# Fitting an antibody to the mixed surface of a cupin

A protein surface that interleaves charged and nonpolar side chains poses a chemical problem. A binder must cover the nonpolar groups while offering partners to the polar groups that it takes away from water. The target here, a cupin from an Acholeplasmataceae bacterium, presents such a surface, spread over strands and loops.

Target sequence: MIENIYQDIKHLVEEEVVDEIFSSEIVKISRISSTNQTTDWFDEKWKEVAILLEGEAIIEFLDRKVEMIKGDIIKIKPHEVHRVINTSPKGLWLAIYFKDK

The binder is an antibody Fv, made of a heavy variable domain (VH) and a light variable domain (VL).

Starting design: VH: DVQLQESGPSLVKPSQTLSLTCSVTGDSKAGLRVSWIRKFPGNRLEYMGYVLINGKTNYNPSLKSRISITRDTSKNQYYLDLNSVTTEDTATYYCANNGGEYWGQGTLVTVSA VL: DIVLTQSPATLSVTPGNSVSLSCRASQSIRKYLHWYQQKSHESPRLLIKYASQRASGIPSRFRGRGRGTRFRLSINSVETEDFGMYFCQQDRELPETFGGGTKLEIK

The predicted pose of the binder on its target:
């Protein structure tokens, strides 16, 4: 169980590492660590708030792009198709997924 | 394995409509955005426009009165129509997906009387 | 439209040597510059996206850098398979535009 978001961070060269912090029927919280890689495309059912804790990235939507630096927060609607271009050697995210009632 | 392939006529007469098809196979996410690009004699590339999986389009303003890009998601096919062509529309036409990750092989279309 | 100017138009190199290709934008495109390679009778192949991130499967001898209006593509220790055309492309503003290309040829 993660007690400090900056402790025991692992980085893999070819994929993000997803560590579950909390999970319930209505909320999921994950820590995500990355290297300089591009994710696959996401189409998530849950609303998402993602916070970039370390590093730099671009969030590609189908027809728009959002640059992110340390401390930036992005809100992603359900089924808003996107992918992450991680542009720094190392990155760290806090992702919060939740249902609307 | 994602593949894109252009098909259509190689010869079109002036004033006619150039119609091409891009067939997309492989990953279910290969067709999220499909773009059309053409290469003129002399190696000049021109971005023509795109269509998104949700049907939204964006066209190069230089072509906007003549171009239509459409799709049939059940067939995974994407269509380019370019109206009122002239010899200046002679080019190799490509389709590409998702910001250029994969390109078709290209098809040469000659506009000639 | 944003104009991309590539230089030199032709670059002759002996295999094993390193080269650097330039792309200059008519206004800032931040890091929204992408590099393509096109060999004779082939489709364009994405090399570098967002100025510096190599596309999947691209050898590490290809490196991109730059931001704003000035960008470079470096090829360390050019191999015989690297000869062909190189294009830069921007998608900061619509319409997306391409540079005129640099031909990399054997010396």
């Amino acid at each position: 169980m993660i007690e400090n978001i900056y402790q025991d961070i692992k980085h893999l060269v070819e994929e993000e590492v997803v560590d579950e912090i909390f999970s319930s029927e209505i909320v999921k919280i994950s820590r995500i660590s990355s290297t300089n890689q591009t994710t696959d495309w996401f189409d998530e059912k849950w609303k998402e708030v993602a916070i970039l804790l370390e590093g730099e990235a671009i969030i590609e939507f189908l027809d728009r792009k959002v640059e992110m630096i340390k401390g930036d927060i992005i809100k992603i609607k359900p089924h808003e198709v996107h992918r992450v271009i991680n542009t720094s050697p190392k990155g760290l995210w806090l992702a919060i997924y939740f249902k609307d009632k | 394995d994602v593949q894109l392939q252009e098909s259509g006529p190689s010869l079109v007469k002036p004033s006619q409509t150039l119609s091409l098809t891009c067939s997309v196979t492989g990953d279910s996410k290969a067709g999220l955005r499909v773009s059309w690009i053409r290469k003129f004699p002399g190696n000049r590339l021109e971005y023509m426009g795109y269509v998104l999986i949700n049907g939204k389009t964006n066209y190069n303003p230089s072509l906007k009165s003549r171009i239509s890009i459409t799709r049939d998601t059940s067939k995974n096919q994407y269509y380019l129509d370019l109206n009122s062509v002239t010899t200046e529309d002679t080019a190799t036409y490509y389709c590409a997906n998702n910001g250029g990750e994969y390109w078709g092989q290209g098809t040469l279309v000659t506009v000639s009387a | 439209d944003i104009v991309l100017t590539q230089s030199p138009a032709t670059l002759s190199v002996t295999p094993g040597n390193s080269v650097s290709l330039s792309c200059r934008a008519s206004q800032s495109i931040r890091k929204y510059l992408h590099w393509y390679q096109q060999k004779s009778h082939e489709s364009p192949r994405l090399l570098i996206k967002y100025a510096s991130q190599r596309a999947s499967g691209i050898p590490s001898r290809f490196r991109g850098r730059g931001r704003g209006t000035r960008f470079r593509l470096s090829i360390n220790s050019v191999e015989t398979e690297d000869f062909g055309m190189y294009f830069c492309q921007q998608d900061r503003e619509l319409p997306e535009t391409f540079g005129g290309g640099t031909k990399l040829e054997i010396k």

Numbering runs sequentially along each chain, without a standard antibody scheme. Binder residues carry the prefix VH or VL, and unprefixed residues belong to the target. All structures and binding outcomes here are computed predictions, not measurements. Each trial modifies the running best, which is initially the starting design.

## Trial 1

The variant with VH Leu32Trp and VL Lys31Asn is predicted to engage the target less strongly than the starting design. In CDR-H1, tryptophan rests against Trp41, Leu62 and Val81, as leucine does. In CDR-L1, the shorter asparagine gives up lysine's packing against Ile58 and only grazes Ile58 and Thr87. That loss may matter, but the mutations are not separated, and neither is kept.

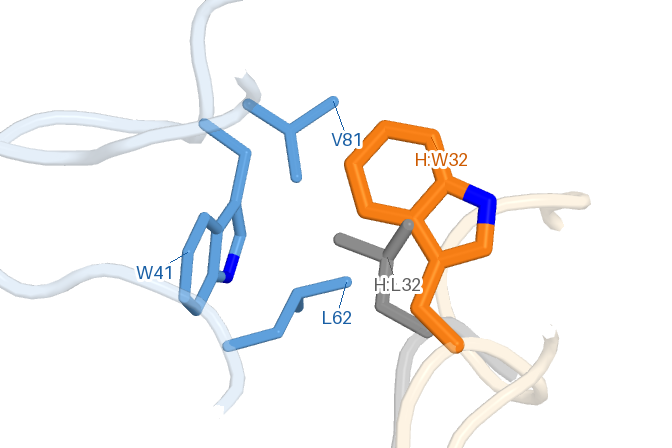
VH Leu32Trp beside Trp41, Leu62 and Val81, with the old side chain gray, the new one orange and target residues blue. Throughout, dashed lines are the polar contacts of just the one model drawn; the text follows the consensus of the predictions, so the two can differ.

## Trial 2

Against the target, the VL Tyr50Asp variant is predicted to perform far worse than the running best. This CDR-L2 tyrosine lies against Ile58, Lys65 and Ile85 and hydrogen-bonds to Glu60 and Lys65. The variant has no reliable pose, so its contacts are unknown. Plausibly, a small carboxylate covers the isoleucines poorly and repels Glu60. Tyrosine stays.

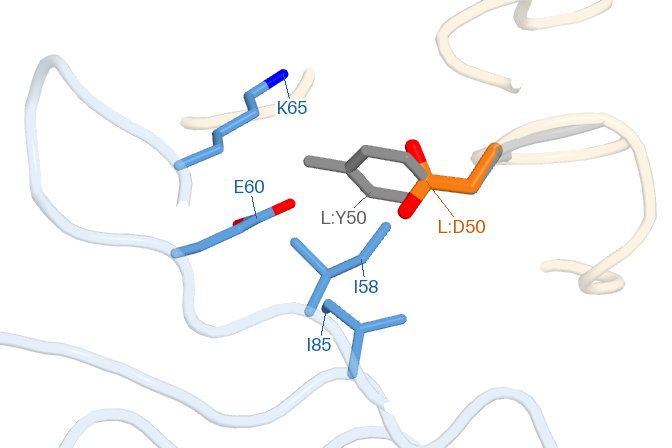
VL Tyr50Asp, laid onto the earlier design's pose, with Ile58, Glu60, Lys65 and Ile85.

## Trial 3

The predicted consequence of VH Leu32Tyr with VH Asn98Ile is stronger binding. Tyrosine keeps leucine's contacts with Trp41, Leu62 and Val81. In CDR-H3, isoleucine retains asparagine's contact with Trp41 and also reaches Leu62. An unfavorable approach of VH Asp27 to Asp40 disappears as well. Fuller coverage of the hydrophobic patch is a reasonable explanation, although neither mutation can take sole credit. Both enter the running best.

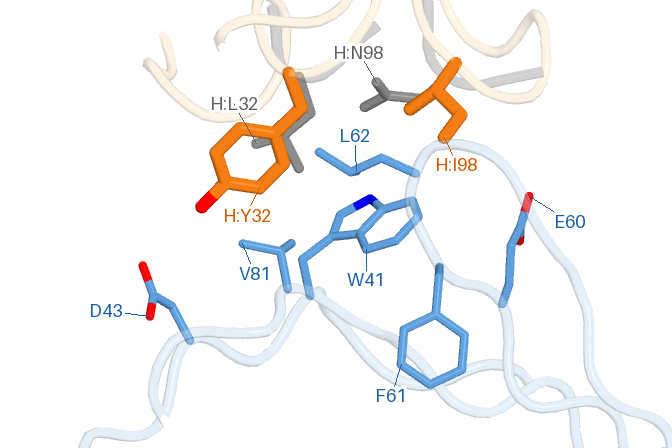
VH Leu32Tyr and VH Asn98Ile, with target residues including Trp41, Leu62 and Val81.

## Trial 4

Following VH Tyr32Phe and VH Lys56Asn, the binder is expected to bind more weakly. Phenylalanine meets the same hydrophobic patch as tyrosine. In CDR-H2, lysine only brushes Asp63, and asparagine makes no lasting contact. Losing the hydroxyl or a positive charge near Asp63 could be costly, but the contacts do not settle the cause. The pair is discarded.

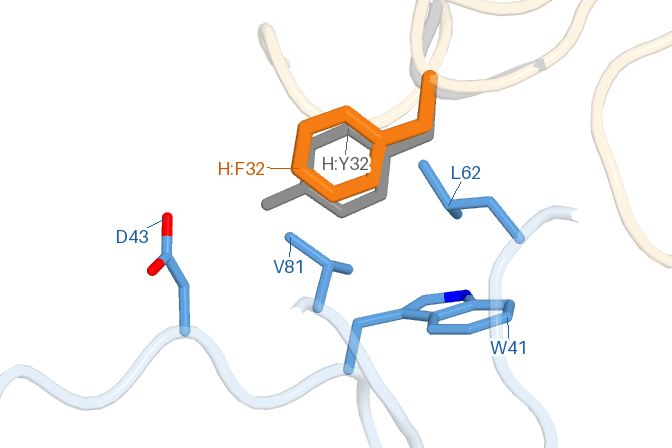
VH Tyr32Phe with Trp41, Asp43, Leu62 and Val81.

## Trial 5

VL Arg30Tyr, within CDR-L1, is predicted to favor binding. Arginine lies against Glu67 and forms a salt bridge with it. Tyrosine gives up the bridge but still touches Glu67, packs against Ile58 and hydrogen-bonds to Glu56 and Thr87. Neighboring VL Lys31 also settles against Thr87 and bonds to its backbone.

An exposed salt bridge often contributes little because water competes for both charges. A ring with a polar tip appears to suit this mixed surface better, and the mutation is carried forward.

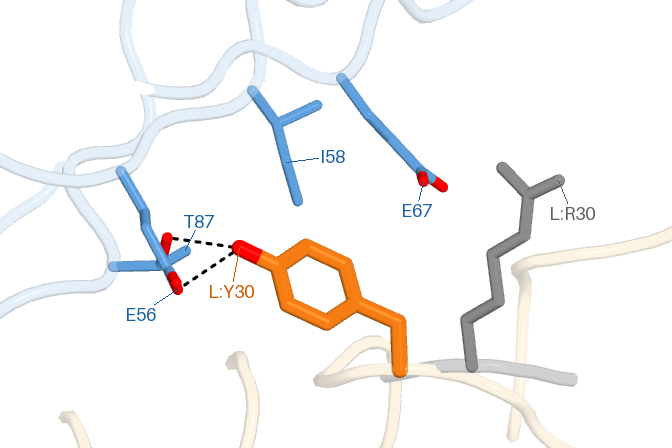
VL Arg30Tyr with Glu56, Ile58, Glu67 and Thr87.

## Trial 6

The variant with VL Tyr30Ser and VL Tyr50Lys is predicted to engage the target far less strongly than the running best. Serine hydrogen-bonds to Glu67 but loses the ring's packing and its bonds to Glu56 and Thr87. Lysine still lies against Ile58 and Ile85, yet loses the bond to Glu60 and brings positive charge close to Lys65. Lost packing and repulsion probably both contribute. Both tyrosines remain.

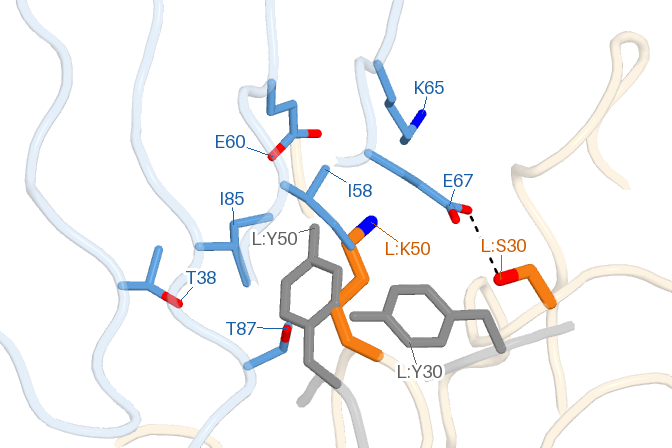
VL Tyr50Lys and VL Tyr30Ser, with target residues including Ile58, Glu60, Lys65 and Glu67.

## Trial 7

Against the target, the variant with VH Gly99Ser and VL Tyr32Asn is predicted to perform on par with the running best. Serine, like glycine, only skims Arg83. In CDR-L1, asparagine gives up tyrosine's packing against Ile58, Lys65 and Glu67, but keeps a hydrogen bond to Glu67 and adds one to Lys65. Polar bonding may compensate for the missing ring. The running best is unchanged.

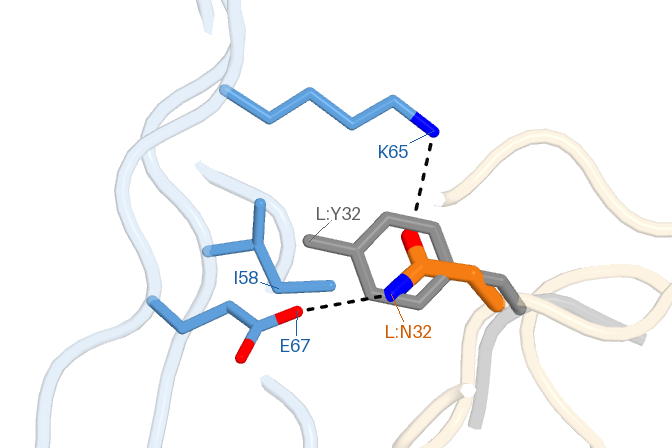
VL Tyr32Asn with Ile58, Lys65 and Glu67.

## Trial 8

The expected consequence of VL Tyr50Ile with VL Ser52Asp is preserved binding. Isoleucine retains contact with Ile85 but not tyrosine's contacts with Ile58 and Glu60. Nearby in CDR-L2, aspartate hydrogen-bonds to Asn36 just as serine does. In this pairing at least, VL position 50 seems to need neither a ring nor a bond to Glu60. The pair is not adopted.

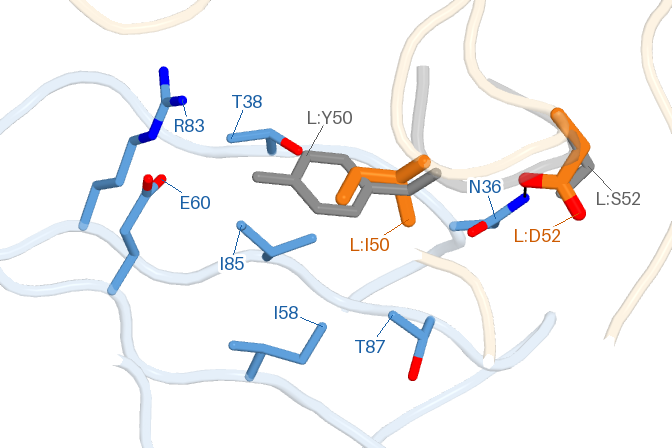
VL Tyr50Ile and VL Ser52Asp, with target residues including Asn36, Ile58, Glu60 and Ile85.

## Trial 9

Following VL Tyr30Asp and VL Lys31Trp, the binder is predicted to bind much more weakly. Aspartate loses tyrosine's packing and hydrogen bonds and places negative charge near Glu67. Tryptophan lies against Ile58 and Thr87 but lacks lysine's bond to the Thr87 backbone. Together the mutations make the loop more negative beside an acidic surface, a likely liability. Neither is kept.

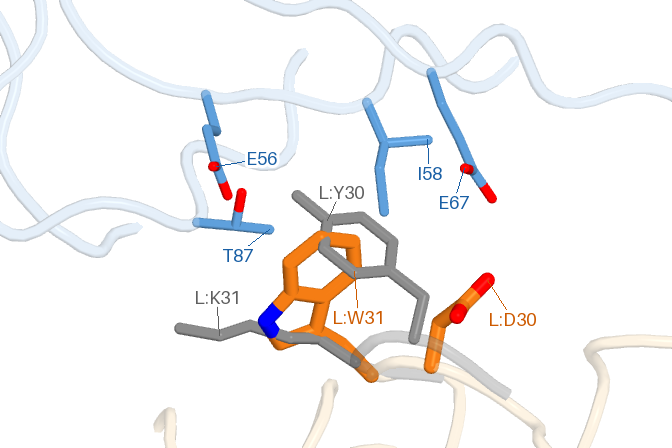
VL Tyr30Asp and VL Lys31Trp with Glu56, Ile58, Glu67 and Thr87.

## Trial 10

Combining VH Ile53Met with VL Tyr50Leu is predicted to disfavor binding strongly. In CDR-H2, methionine packs against Leu62, which isoleucine hardly reaches. Leucine keeps only the Ile85 contact, and VL Tyr30 loses its bonds to Glu56 and Thr87. Isoleucine at VL position 50 has the same contact in Trial 8 without a net penalty, so the disturbed CDR-L1 is a more plausible cause than the missing ring. Which mutation disturbs it is unclear, and both are dropped.

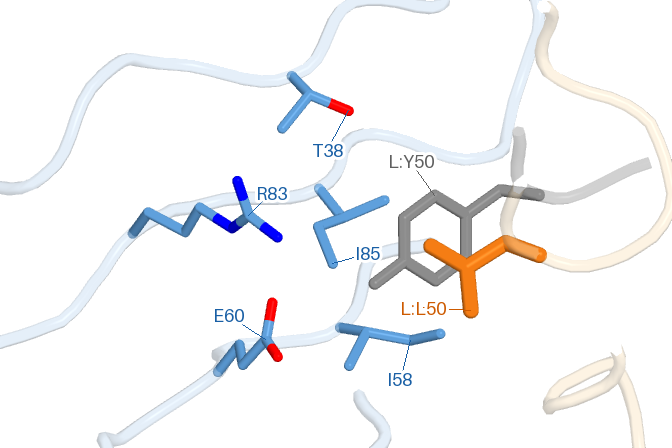
VL Tyr50Leu with Thr38, Ile58, Glu60, Arg83 and Ile85.

## Trial 11

The variant with VH Arg33Asn and VL Tyr50Phe is predicted to engage the target far less strongly than the running best, and its pose is uncertain. In the running best, this CDR-H1 arginine forms a salt bridge with Glu60 and bonds to the Leu62 backbone, while the tyrosine also bonds to Glu60. Changing both may leave that carboxylate poorly partnered, though no dependable structure confirms this. The pair is set aside.

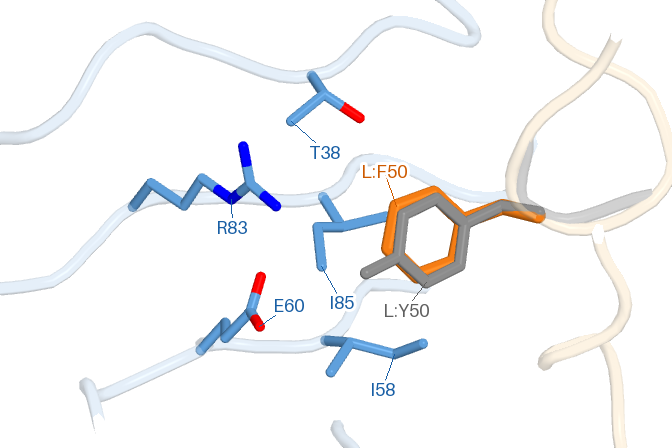
VL Tyr50Phe, laid onto the earlier design's pose, with Thr38, Ile58, Glu60, Arg83 and Ile85.

## Trial 12

Against the target, the VH Tyr32Trp variant is predicted to perform about as well as the running best. Either ring covers Trp41, Leu62 and Val81, so the patch seems to accept extra bulk without rewarding it. This casts suspicion on VL Lys31Asn in Trial 1, although the background differs. Tyrosine is retained.

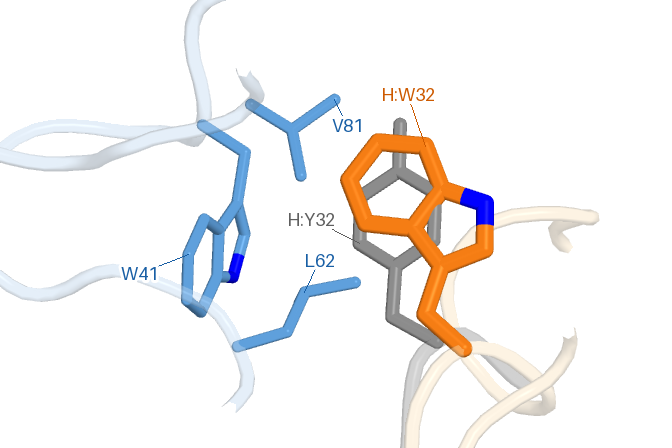
VH Tyr32Trp with Trp41, Leu62 and Val81.

## Trial 13

The predicted consequence of VH Ile53Val with VL Ser52Tyr is weaker binding. Valine, like isoleucine, makes only glancing contact with Leu62. Tyrosine replaces serine's hydrogen bond to Asn36 with packing. VL Lys31 gains a salt bridge to Glu56, but VL Tyr30 loses its bond to Thr87. The lost hydrogen bonds may outweigh the new contacts. Neither mutation goes forward.

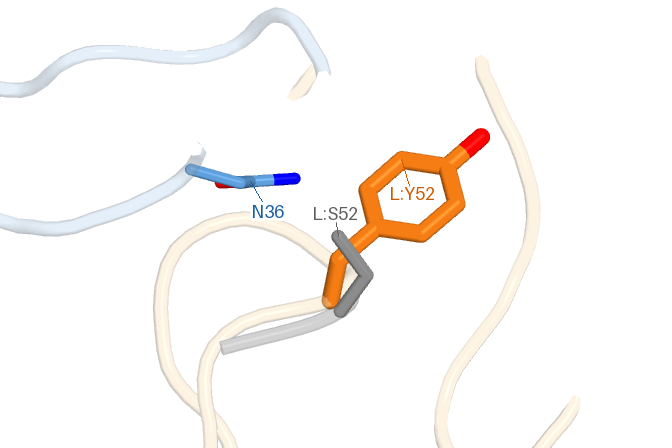
VL Ser52Tyr beside Asn36.

## Trial 14

Following VL Asp91Gly and VL Arg92Ile, the binder is expected to bind far more weakly. These CDR-L3 residues form salt bridges, aspartate with Lys65 and arginine with Glu67. Glycine keeps only a backbone hydrogen bond to Lys65, and isoleucine finds no stable partner. The binder shifts, and VL Tyr30 loses hold of Glu56, Ile58 and Thr87. The charged pair may therefore help to position the light chain, and it stays.

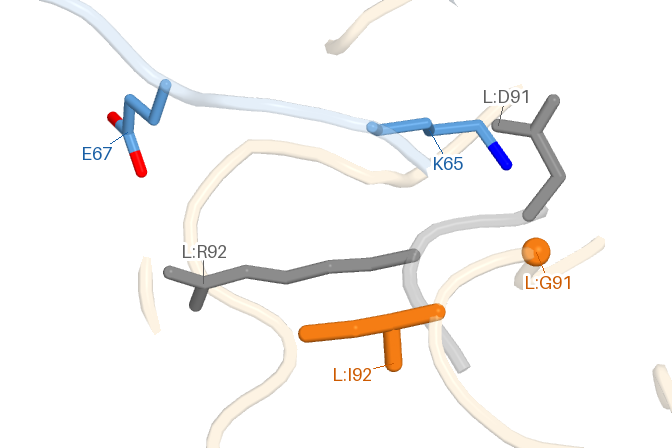
VL Asp91Gly and VL Arg92Ile with Lys65 and Glu67.

## Trial 15

Combining VH Leu52Ile with VL Tyr50His is predicted to favor binding. In CDR-H2, isoleucine lies against Leu62 and Asp63, as leucine does. Histidine keeps the Ile85 contact but loses those with Ile58 and Glu60. The contacts do not explain the gain. A compact polar ring may fit better among the nearby charges, or the branched isoleucine may steady its loop. Both mutations join the running best.

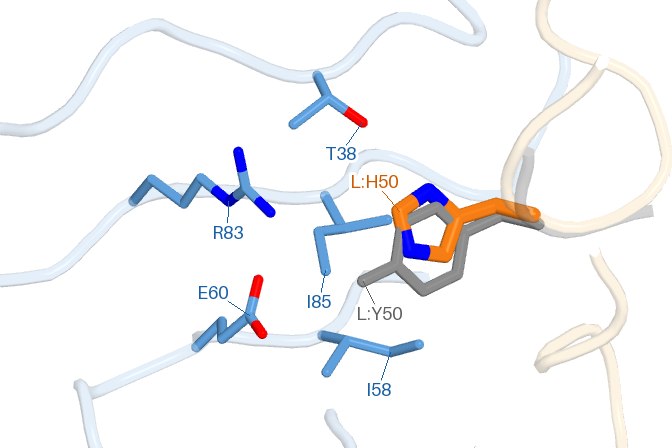
VL Tyr50His with Thr38, Ile58, Glu60, Arg83 and Ile85.

## Trial 16

The variant with VH Tyr32Val and VH Gly99Ser is predicted to engage the target far less strongly than the running best. Valine reaches Leu62 but no longer Trp41 or Val81, and VH Lys29 loses a salt bridge to Asp40. Serine again only skims Arg83. Because that mutation appears in the neutral pair of Trial 7, the undersized valine is the likelier cause. Neither is kept.

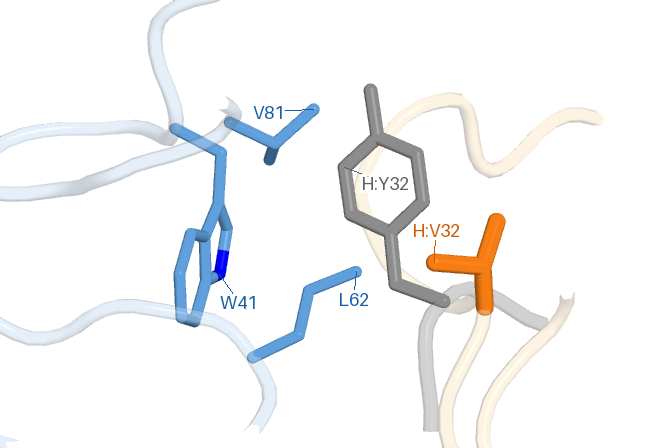
VH Tyr32Val with Trp41, Leu62 and Val81.

## Trial 17

Against the target, the variant with VL Gln53Asn and VL Arg92Ser is predicted to perform far worse than the running best, with no trustworthy pose. The CDR-L2 glutamine lies against Asn36 and Gln37 and hydrogen-bonds to Asn36, Thr38 and the backbones of Thr38 and Asn86. Asparagine, one methylene shorter, may not span this network, and serine cannot replace arginine's salt bridge to Glu67. Their separate costs are unknown, and both are rejected.

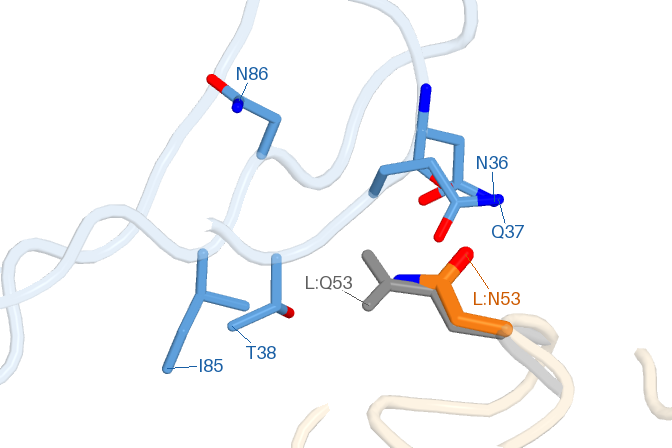
VL Gln53Asn, laid onto the earlier design's pose, with Asn36, Gln37, Thr38, Ile85 and Asn86.

## What this target wants from a binder

The best design overall comes from Trial 15 and carries VH Leu32Tyr, VH Leu52Ile, VH Asn98Ile, VL Arg30Tyr and VL Tyr50His. It is predicted to bind far better than the starting design, and its interface is modelled with confidence.

Final design: VH: DVQLQESGPSLVKPSQTLSLTCSVTGDSKAGYRVSWIRKFPGNRLEYMGYVIINGKTNYNPSLKSRISITRDTSKNQYYLDLNSVTTEDTATYYCANIGGEYWGQGTLVTVSA VL: DIVLTQSPATLSVTPGNSVSLSCRASQSIYKYLHWYQQKSHESPRLLIKHASQRASGIPSRFRGRGRGTRFRLSINSVETEDFGMYFCQQDRELPETFGGGTKLEIK

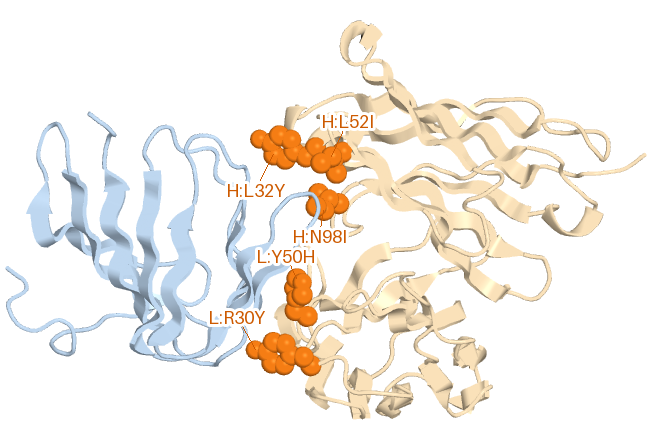
The whole final complex, with the target pale blue, the binder pale orange and side chains that differ from the start as orange spheres.

On VH, the predictions favor covering Trp41, Leu62 and Val81 with tyrosine or tryptophan at position 32, supported by isoleucines at positions 52 and 98. VH Arg33 adds a bond to the Leu62 backbone.

On VL, they favor tyrosine at position 30, where it combines packing on Ile58 with bonds to Glu56 and Thr87, and lysine beside it at position 31. Position 50 rests on Ile85 and accepts tyrosine, or histidine or isoleucine in the pairings tried. Position 32 appears to need a polar group for Glu67 more than a ring. The favored designs also keep a small hydrogen-bonding residue at position 52, glutamine at 53, and aspartate and arginine at 91 and 92, opposite Lys65 and Glu67.

The predictions argue against shrinking VH position 32 to valine, stripping the CDR-L3 charges, or placing like charges near Glu60, Lys65 or Glu67 through VL positions 30 and 50. Most of these preferences rest on paired mutations, so they are firmer for the combinations than for any one residue.